# A nanobody against a HicB family antitoxin

The surface in question combines short strands near the target's N-terminus, one face of a leucine-bearing helix, and neighbouring loops. It belongs to a type II toxin-antitoxin system HicB family antitoxin from Pirellulaceae.

Target sequence: MSYYVIIETDQGYTIAGVREGSNAETAAQEAGGVLIDDARYHTLEQALNVLSAMPSPFPSKAMG

The binder is a 119-residue nanobody, numbered sequentially rather than by an antibody scheme.

Starting sequence: EVQLVESGGGVVQPGGSLRLSCAASGSTVSGNILAWYRQAPGKQRELVALIASGDSTMSADSVKGRFTISRVNAKDTVYLQMNSLRPEDTALYYCYMLRRRGGRNYKYWGQGTLVTVSS

Modelled complex:
Amino acid sequence: MSYYVIIETDQGYTIAGVREGSNAETAAQEAGGVLIDDARYHTLEQALNVLSAMPSPFPSKAMG
Amino acid sequence: EVQLVESGGGVVQPGGSLRLSCAASGSTVSGNILAWYRQAPGKQRELVALIASGDSTMSADSVKGRFTISRVNAKDTVYLQMNSLRPEDTALYYCYMLRRRGGRNYKYWGQGTLVTVSS
């Protein structure tokens, strides 16, 4: 992967990898989501660290 | 309480394979982010592989093409298939879960399982 992005899906925020020669919008589409901003993360670990610190955008799919 | 228990570590020769398992209890693995980290002696812990919702998987460049993360939701278990092992893969391997509940993210770590790659 050339870099990683954070996307919003119907399951909440997640990480998508962007392949060499591709772009962030294509990666988001392939992962079933939309970009939340223009940030690009150099490593998967950087992306996960950011994601883990973000509040969930869906305070619960209220399973109970 | 949520617990993650790794197993499957051991000693293997270079070029060999191992499959690590991480059994979750107190939470499902479905809908959460699961990952494997490793920590070699004298080094910082590093992320090696991640599986997100919808079973999208990603690996760190250092293990790309050699390690594959997967999960079986019905068993609440995550796996790391490690192929073409090298001495530099020697480390304590940790299972990690980022659990999404009630609008918050909760972080859970397993105890680790040791992988030694030595001739």

All structures and binding effects described here are computed predictions, not experimental findings. Each candidate makes one swap in the parent sequence, meaning the best design so far.

## 1. I33L

The prediction for I33L, in CDR1, is no real change in affinity. The nanobody has no reliable placement on the target with either isomer, so there are no contacts to compare. Ile33 stays.

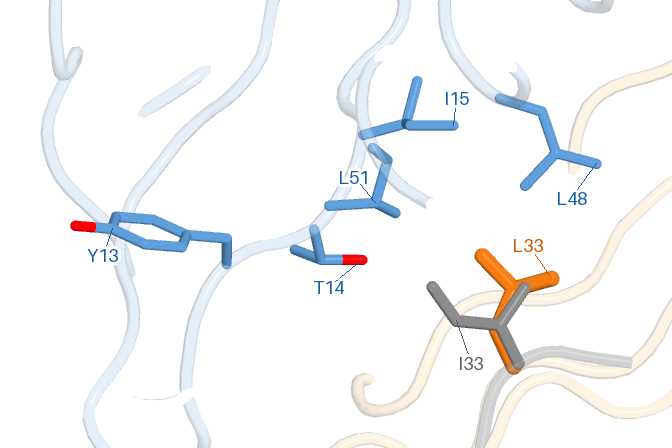
I33L, with the old side chain gray, the new one orange, and target residues including Leu48 and Leu51 blue. In every panel, a dashed line is a polar contact in that particular model; the discussion ignores those that don't recur across predictions.

## 2. G103R

When G103R enters CDR3, predicted binding holds steady. A long, positively charged side chain replaces flexible glycine, but the binding geometry remains uncertain and the swap is dropped.

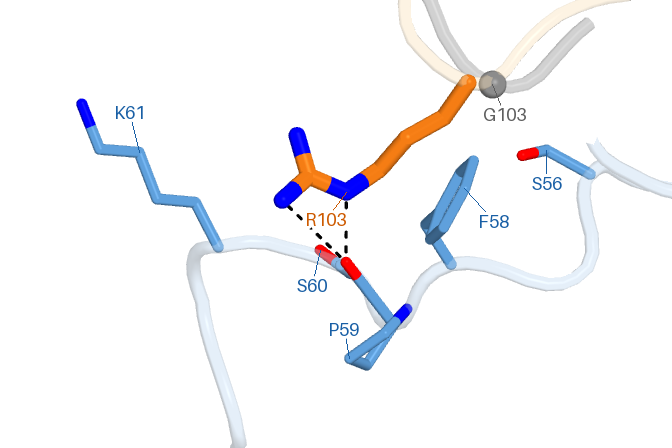
G103R with target Ser56, Phe58 and Lys61.

## 3. S53H

Once S53H is in CDR2, affinity is expected to be higher. The previously unsettled nanobody now takes a defined position, with His53 against target Gln11 and Thr14. The imidazole ring plausibly offers this polar patch more surface than serine does. This candidate becomes the parent sequence.

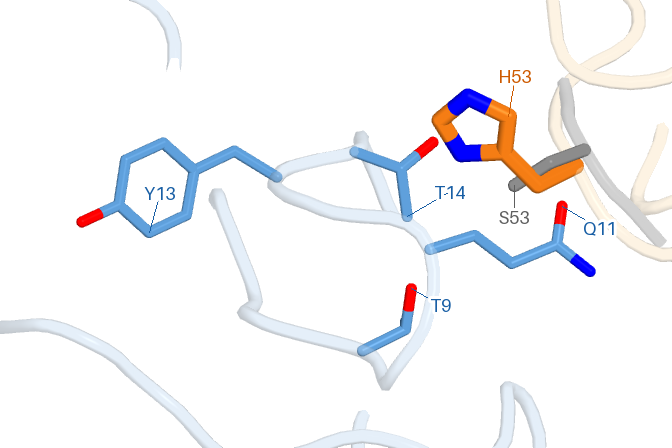
S53H with target Thr9, Gln11 and Thr14.

## 4. H53E

H53E probably makes no real difference to modelled affinity. Glutamate only grazes target Gln11 and Tyr13, and binder Leu50 and Leu98 lose contact with target Leu44 and Leu51, respectively. New packing between binder Asn105 and target Ser52 may compensate. His53 stays.

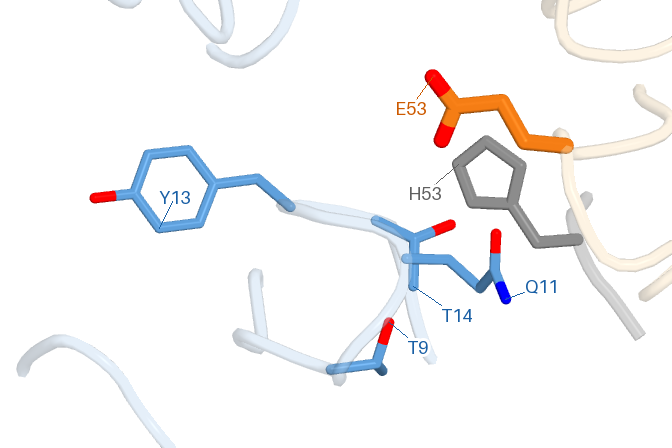
H53E with target Gln11, Tyr13 and Thr14.

## 5. G31F

When G31F is introduced into CDR1, predicted binding declines. Gly31 has no consistent target contact, yet with phenylalanine the complex is no longer well defined. The loop may need glycine's small size or flexibility, and Gly31 is retained.

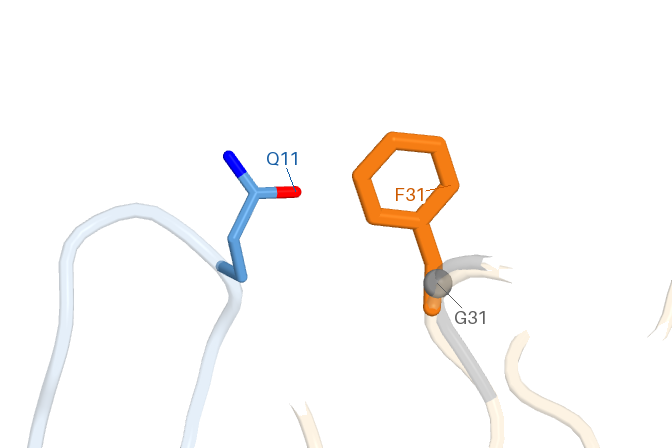
G31F with target Gln11.

## 6. A52Q

With A52Q in CDR2, computed affinity is much higher. Alanine merely brushes target Thr14, whereas glutamine lies against Thr14 and Ile15, hydrogen-bonding to the former and to the backbone of the latter. Reaching this strand apparently outweighs the contacts that binder Tyr37, Leu98 and Arg100 lose with the target helix. The swap is carried forward.

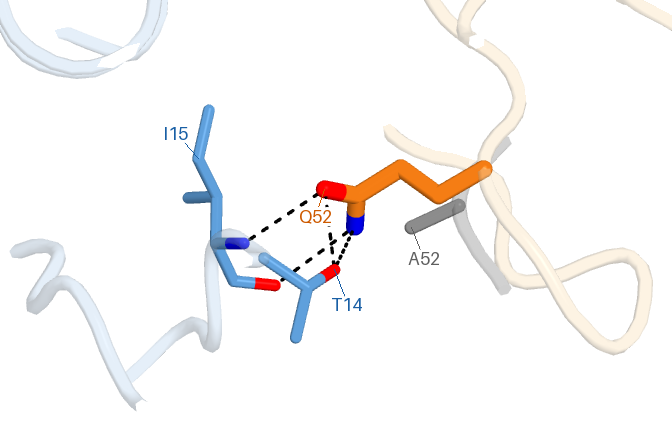
A52Q with target Thr14 and Ile15.

## 7. M58Y

For M58Y, in CDR2, the forecast is about the same affinity. Methionine rests on target Tyr4, Ile15, Ala16 and Leu44. Tyrosine gives up Ile15 but reaches target Met1 and Gly17, hydrogen-bonding to the Gly17 backbone. The exchange seems even, and the parent sequence stands.

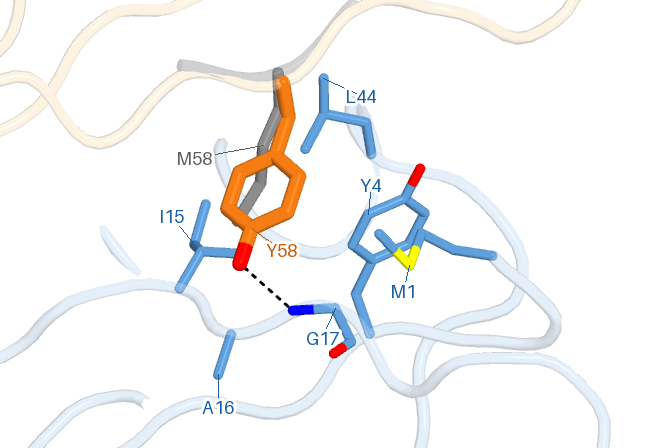
M58Y with target Met1, Tyr4, Ile15, Gly17 and Leu44.

## 8. L98N

When L98N enters CDR3, predicted binding falls sharply. Both side chains touch target Ser52, and binder Tyr37, Tyr96 and Lys107 even gain contacts, so the contacts do not explain the loss. A polar amide may be costly to shield from water here. Leu98 stays.

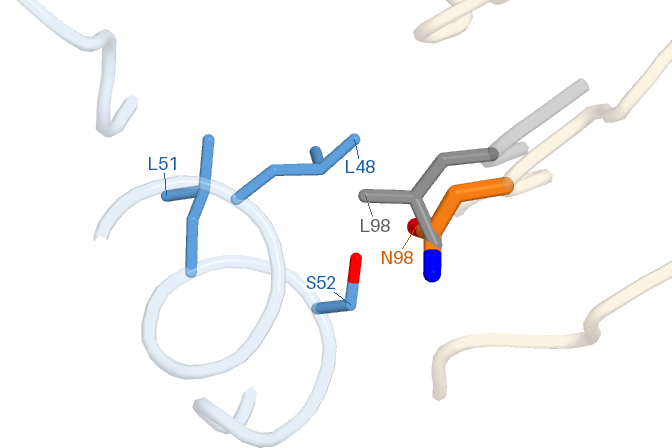
L98N with target Leu48, Leu51 and Ser52.

## 9. M58L

Once M58L is in place, expected affinity is higher. Leucine lets go of target Ala16 but keeps Tyr4, Ile15 and Leu44, while binder Lys64 gains a hydrogen bond to target Tyr4. Being less flexible than methionine, leucine may settle into this hydrophobic cluster at lower cost. It joins the parent sequence.

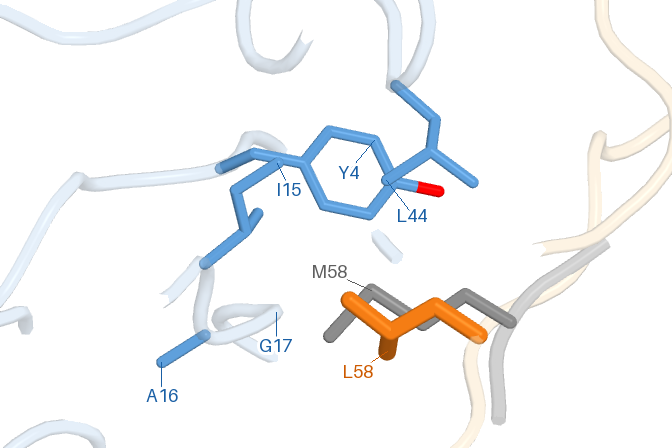
M58L with target Tyr4, Ile15 and Leu44.

## 10. Q52E

Q52E reads as a large loss in predicted affinity. Glutamate still meets target Thr14 but loses both the packing and the backbone hydrogen bond at Ile15. Although similar in shape to glutamine, it is charged and cannot donate a hydrogen bond, which probably suits the strand poorly. Binder Ile33, Leu50 and His53 also lose contacts, while Arg100 gains some. Gln52 stays.

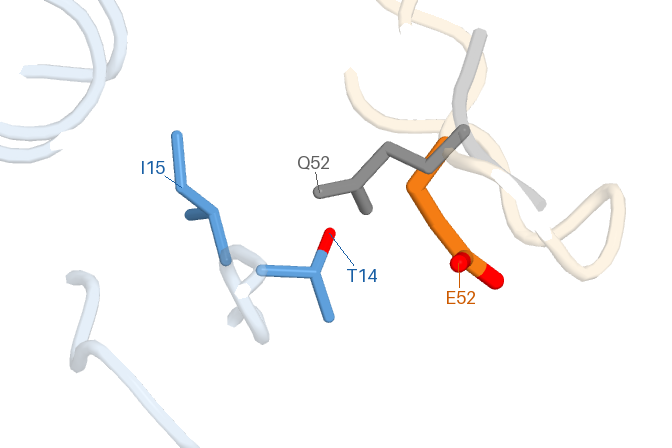
Q52E with target Thr14 and Ile15.

## 11. L98I

When L98I is introduced, modelled binding holds steady. Isoleucine sits against target Ser52 as leucine does, suggesting that the branching of this nonpolar side chain matters little. The swap is not kept.

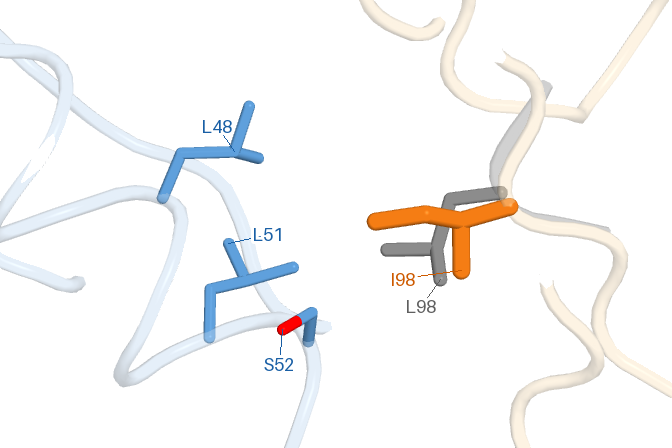
L98I with target Leu48, Leu51 and Ser52.

## 12. L98P

With L98P in the sequence, predicted affinity is essentially unchanged. Proline keeps the contact with target Ser52, but the nanobody shifts. Binder Tyr37 and Asp61 gain hydrogen bonds to target Glu45 and the Met1 backbone, while binder Leu47 and His53 lose theirs to target Glu45 and Thr9. These changes appear to balance, and Leu98 remains.

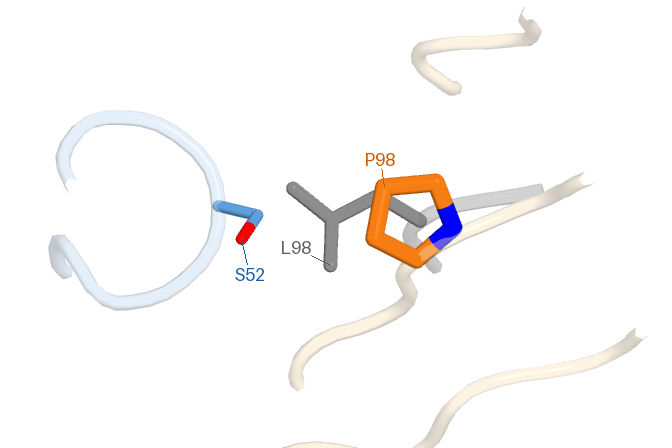
L98P with target Ser52, the old binder laid onto the new pose.

## 13. L98Q

The prediction for L98Q is a large loss of affinity. Glutamine adds a hydrogen bond to target Ser52, but binder Ile33 and His53 lose contacts and Arg100 changes backbone partners. Both amides fare badly where leucine, isoleucine and proline are tolerated, suggesting that position 98 needs nonpolar character. The swap is discarded.

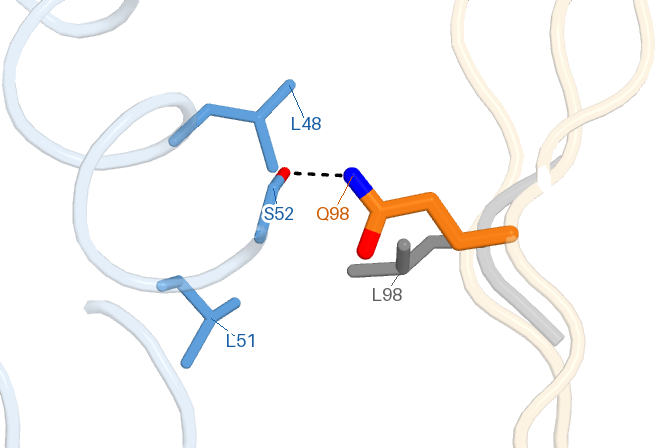
L98Q with target Leu48, Leu51 and Ser52.

## 14. K107N

When K107N enters CDR3, computed binding declines. Either residue only skims target Ser52, so the effect may be indirect: binder His53 parts from target Thr9, and binder Lys64 loses its hydrogen bond to target Tyr4. Lys107 stays.

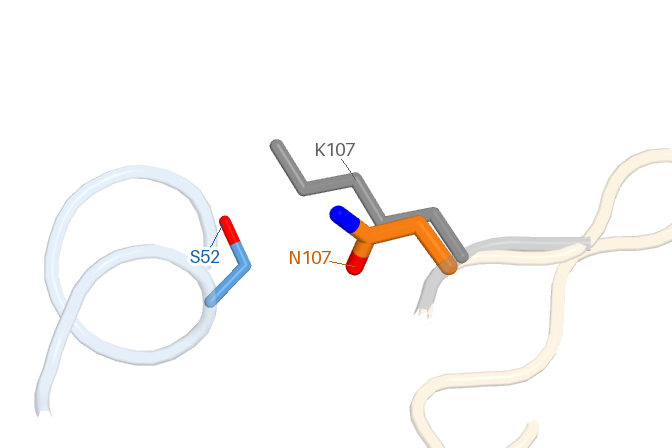
K107N with target Ser52.

## 15. Y96P

Once Y96P is at the base of CDR3, expected affinity is much lower. Tyrosine's faint contacts with target Leu48 and Ser52 vanish, as does the bond from binder Lys64 to target Tyr4. These losses seem too small to explain the drop; proline may also distort the strand supporting the loop. Tyr96 is retained.

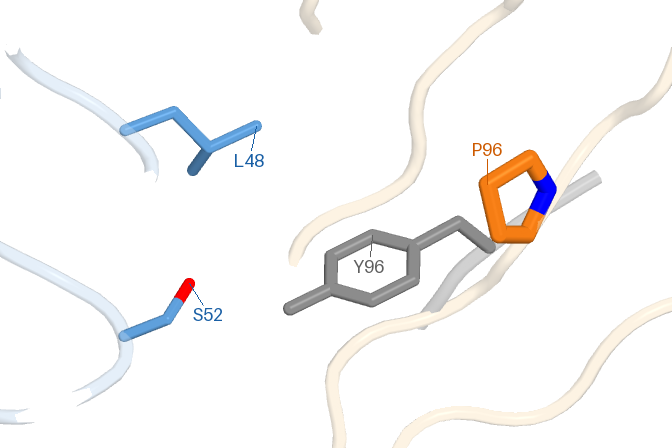
Y96P with target Leu48 and Ser52.

## 16. I33L

In the current parent sequence, I33L brings a predicted gain in affinity and is adopted. Isoleucine contacts target Leu51, whereas leucine meets Leu48. Binder His53 gains a hydrogen bond to target Thr14, and binder Arg100 moves from the backbone of target Tyr13 to that of Met54 and Pro55, though a backbone pairing between binder Gly103 and target Ser56 is lost. This swap was neutral in candidate 1, so its value probably depends on an established interface.

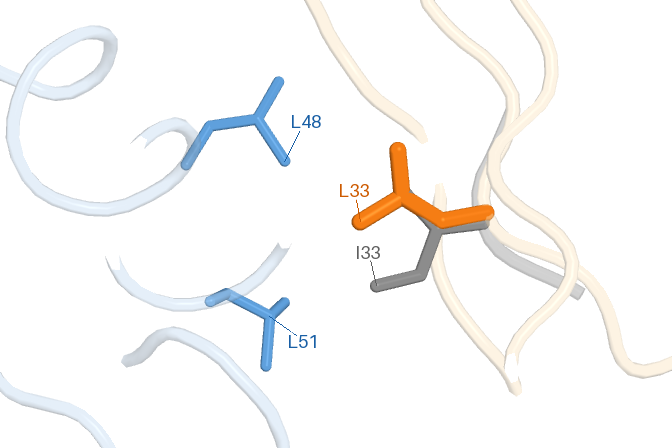
I33L with target Leu48 and Leu51.

## 17. L58V

When L58V is introduced, predicted binding drops steeply. Valine retains target Tyr4 and Leu44 but misses Ile15. Binder Leu47, His53 and Lys64 lose hydrogen bonds, although Gln52 gains one. Valine is probably too short for the cluster and, unlike tyrosine, reaches nothing new in exchange. Leu58 stays.

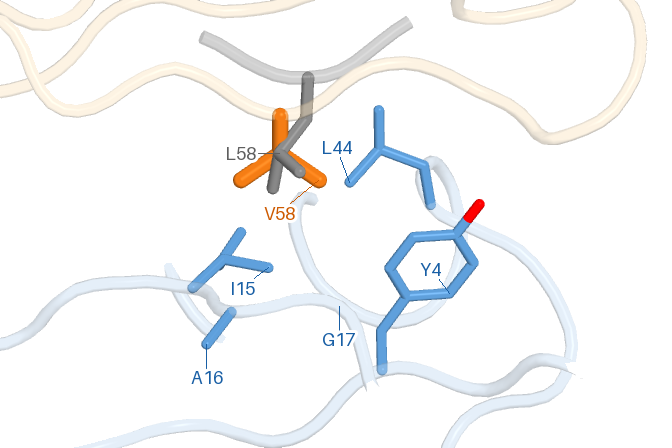
L58V with target Tyr4, Ile15 and Leu44.

## 18. H53A

With H53A in place, modelled affinity is about the same. Alanine keeps contact with target Gln11 but gives up histidine's hydrogen bonds to Thr9 and Thr14. Despite histidine's earlier benefit, those bonds appear dispensable in this background. The parent sequence keeps His53.

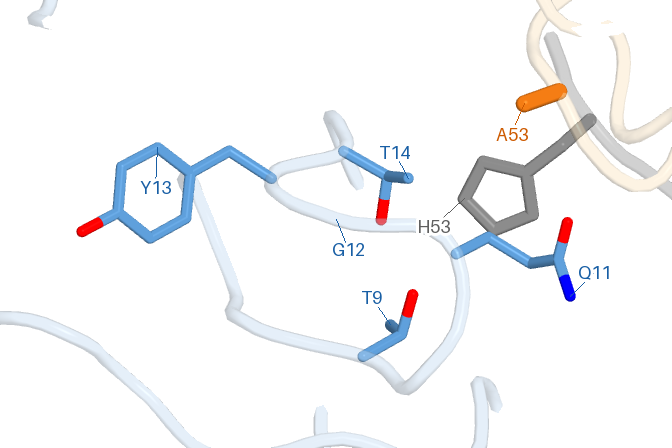
H53A with target Thr9, Gln11 and Thr14.

## 19. R100S

R100S, in CDR3, probably makes no real difference to predicted affinity. Arginine lies against target Leu51 and Ser56 and bonds to the Met54 and Pro55 backbone; serine scarcely reaches Ser56. New hydrogen bonds from binder Gly103 and Asn105 to the target backbone may offset this and other losses. Arg100 stays.

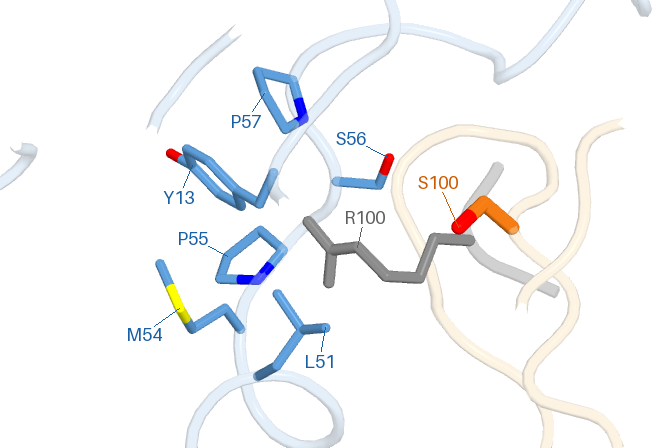
R100S with target Leu51, Met54, Pro55 and Ser56.

## The resulting design

Candidate 16 is the best overall. It carries I33L, A52Q, S53H and M58L, has a confidently modelled interface, and is predicted to bind far better than the starting nanobody.

Final sequence: EVQLVESGGGVVQPGGSLRLSCAASGSTVSGNLLAWYRQAPGKQRELVALIQHGDSTLSADSVKGRFTISRVNAKDTVYLQMNSLRPEDTALYYCYMLRRRGGRNYKYWGQGTLVTVSS

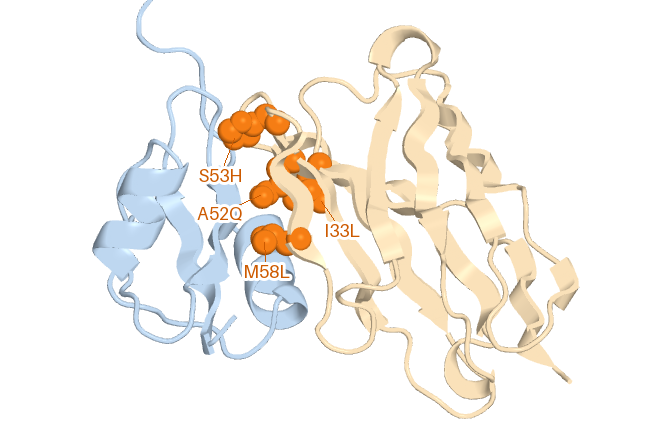
The whole complex, with the target pale blue, the binder pale orange and the changed side chains as orange spheres.

## What this target wants from a binder

Along the target's strands, the predictions favor a neutral amide at binder position 52, long enough to bond to the backbone of target Ile15. They favor leucine at binder position 58, among target Tyr4, Ile15 and Leu44.

On the helix, they favor a hydrophobic covering. Binder Leu33, Tyr37, Leu47 and Leu50 together cover target Leu44 and Leu48, although only position 33 is varied here. Binder position 98 does best with a nonpolar side chain, even beside polar target Ser52.

Elsewhere the predictions are more permissive. CDR3 hydrogen-bonds to the target loop around Ser56, largely through backbone atoms, and binder positions 53 and 100 accept small residues once the interface is established.

The predictions disfavor glutamate at binder position 52, valine at 58, amides at 98, proline at 96, phenylalanine at 31 and asparagine at 107. The last three suggest that a position can matter even with little or no direct contact with the target.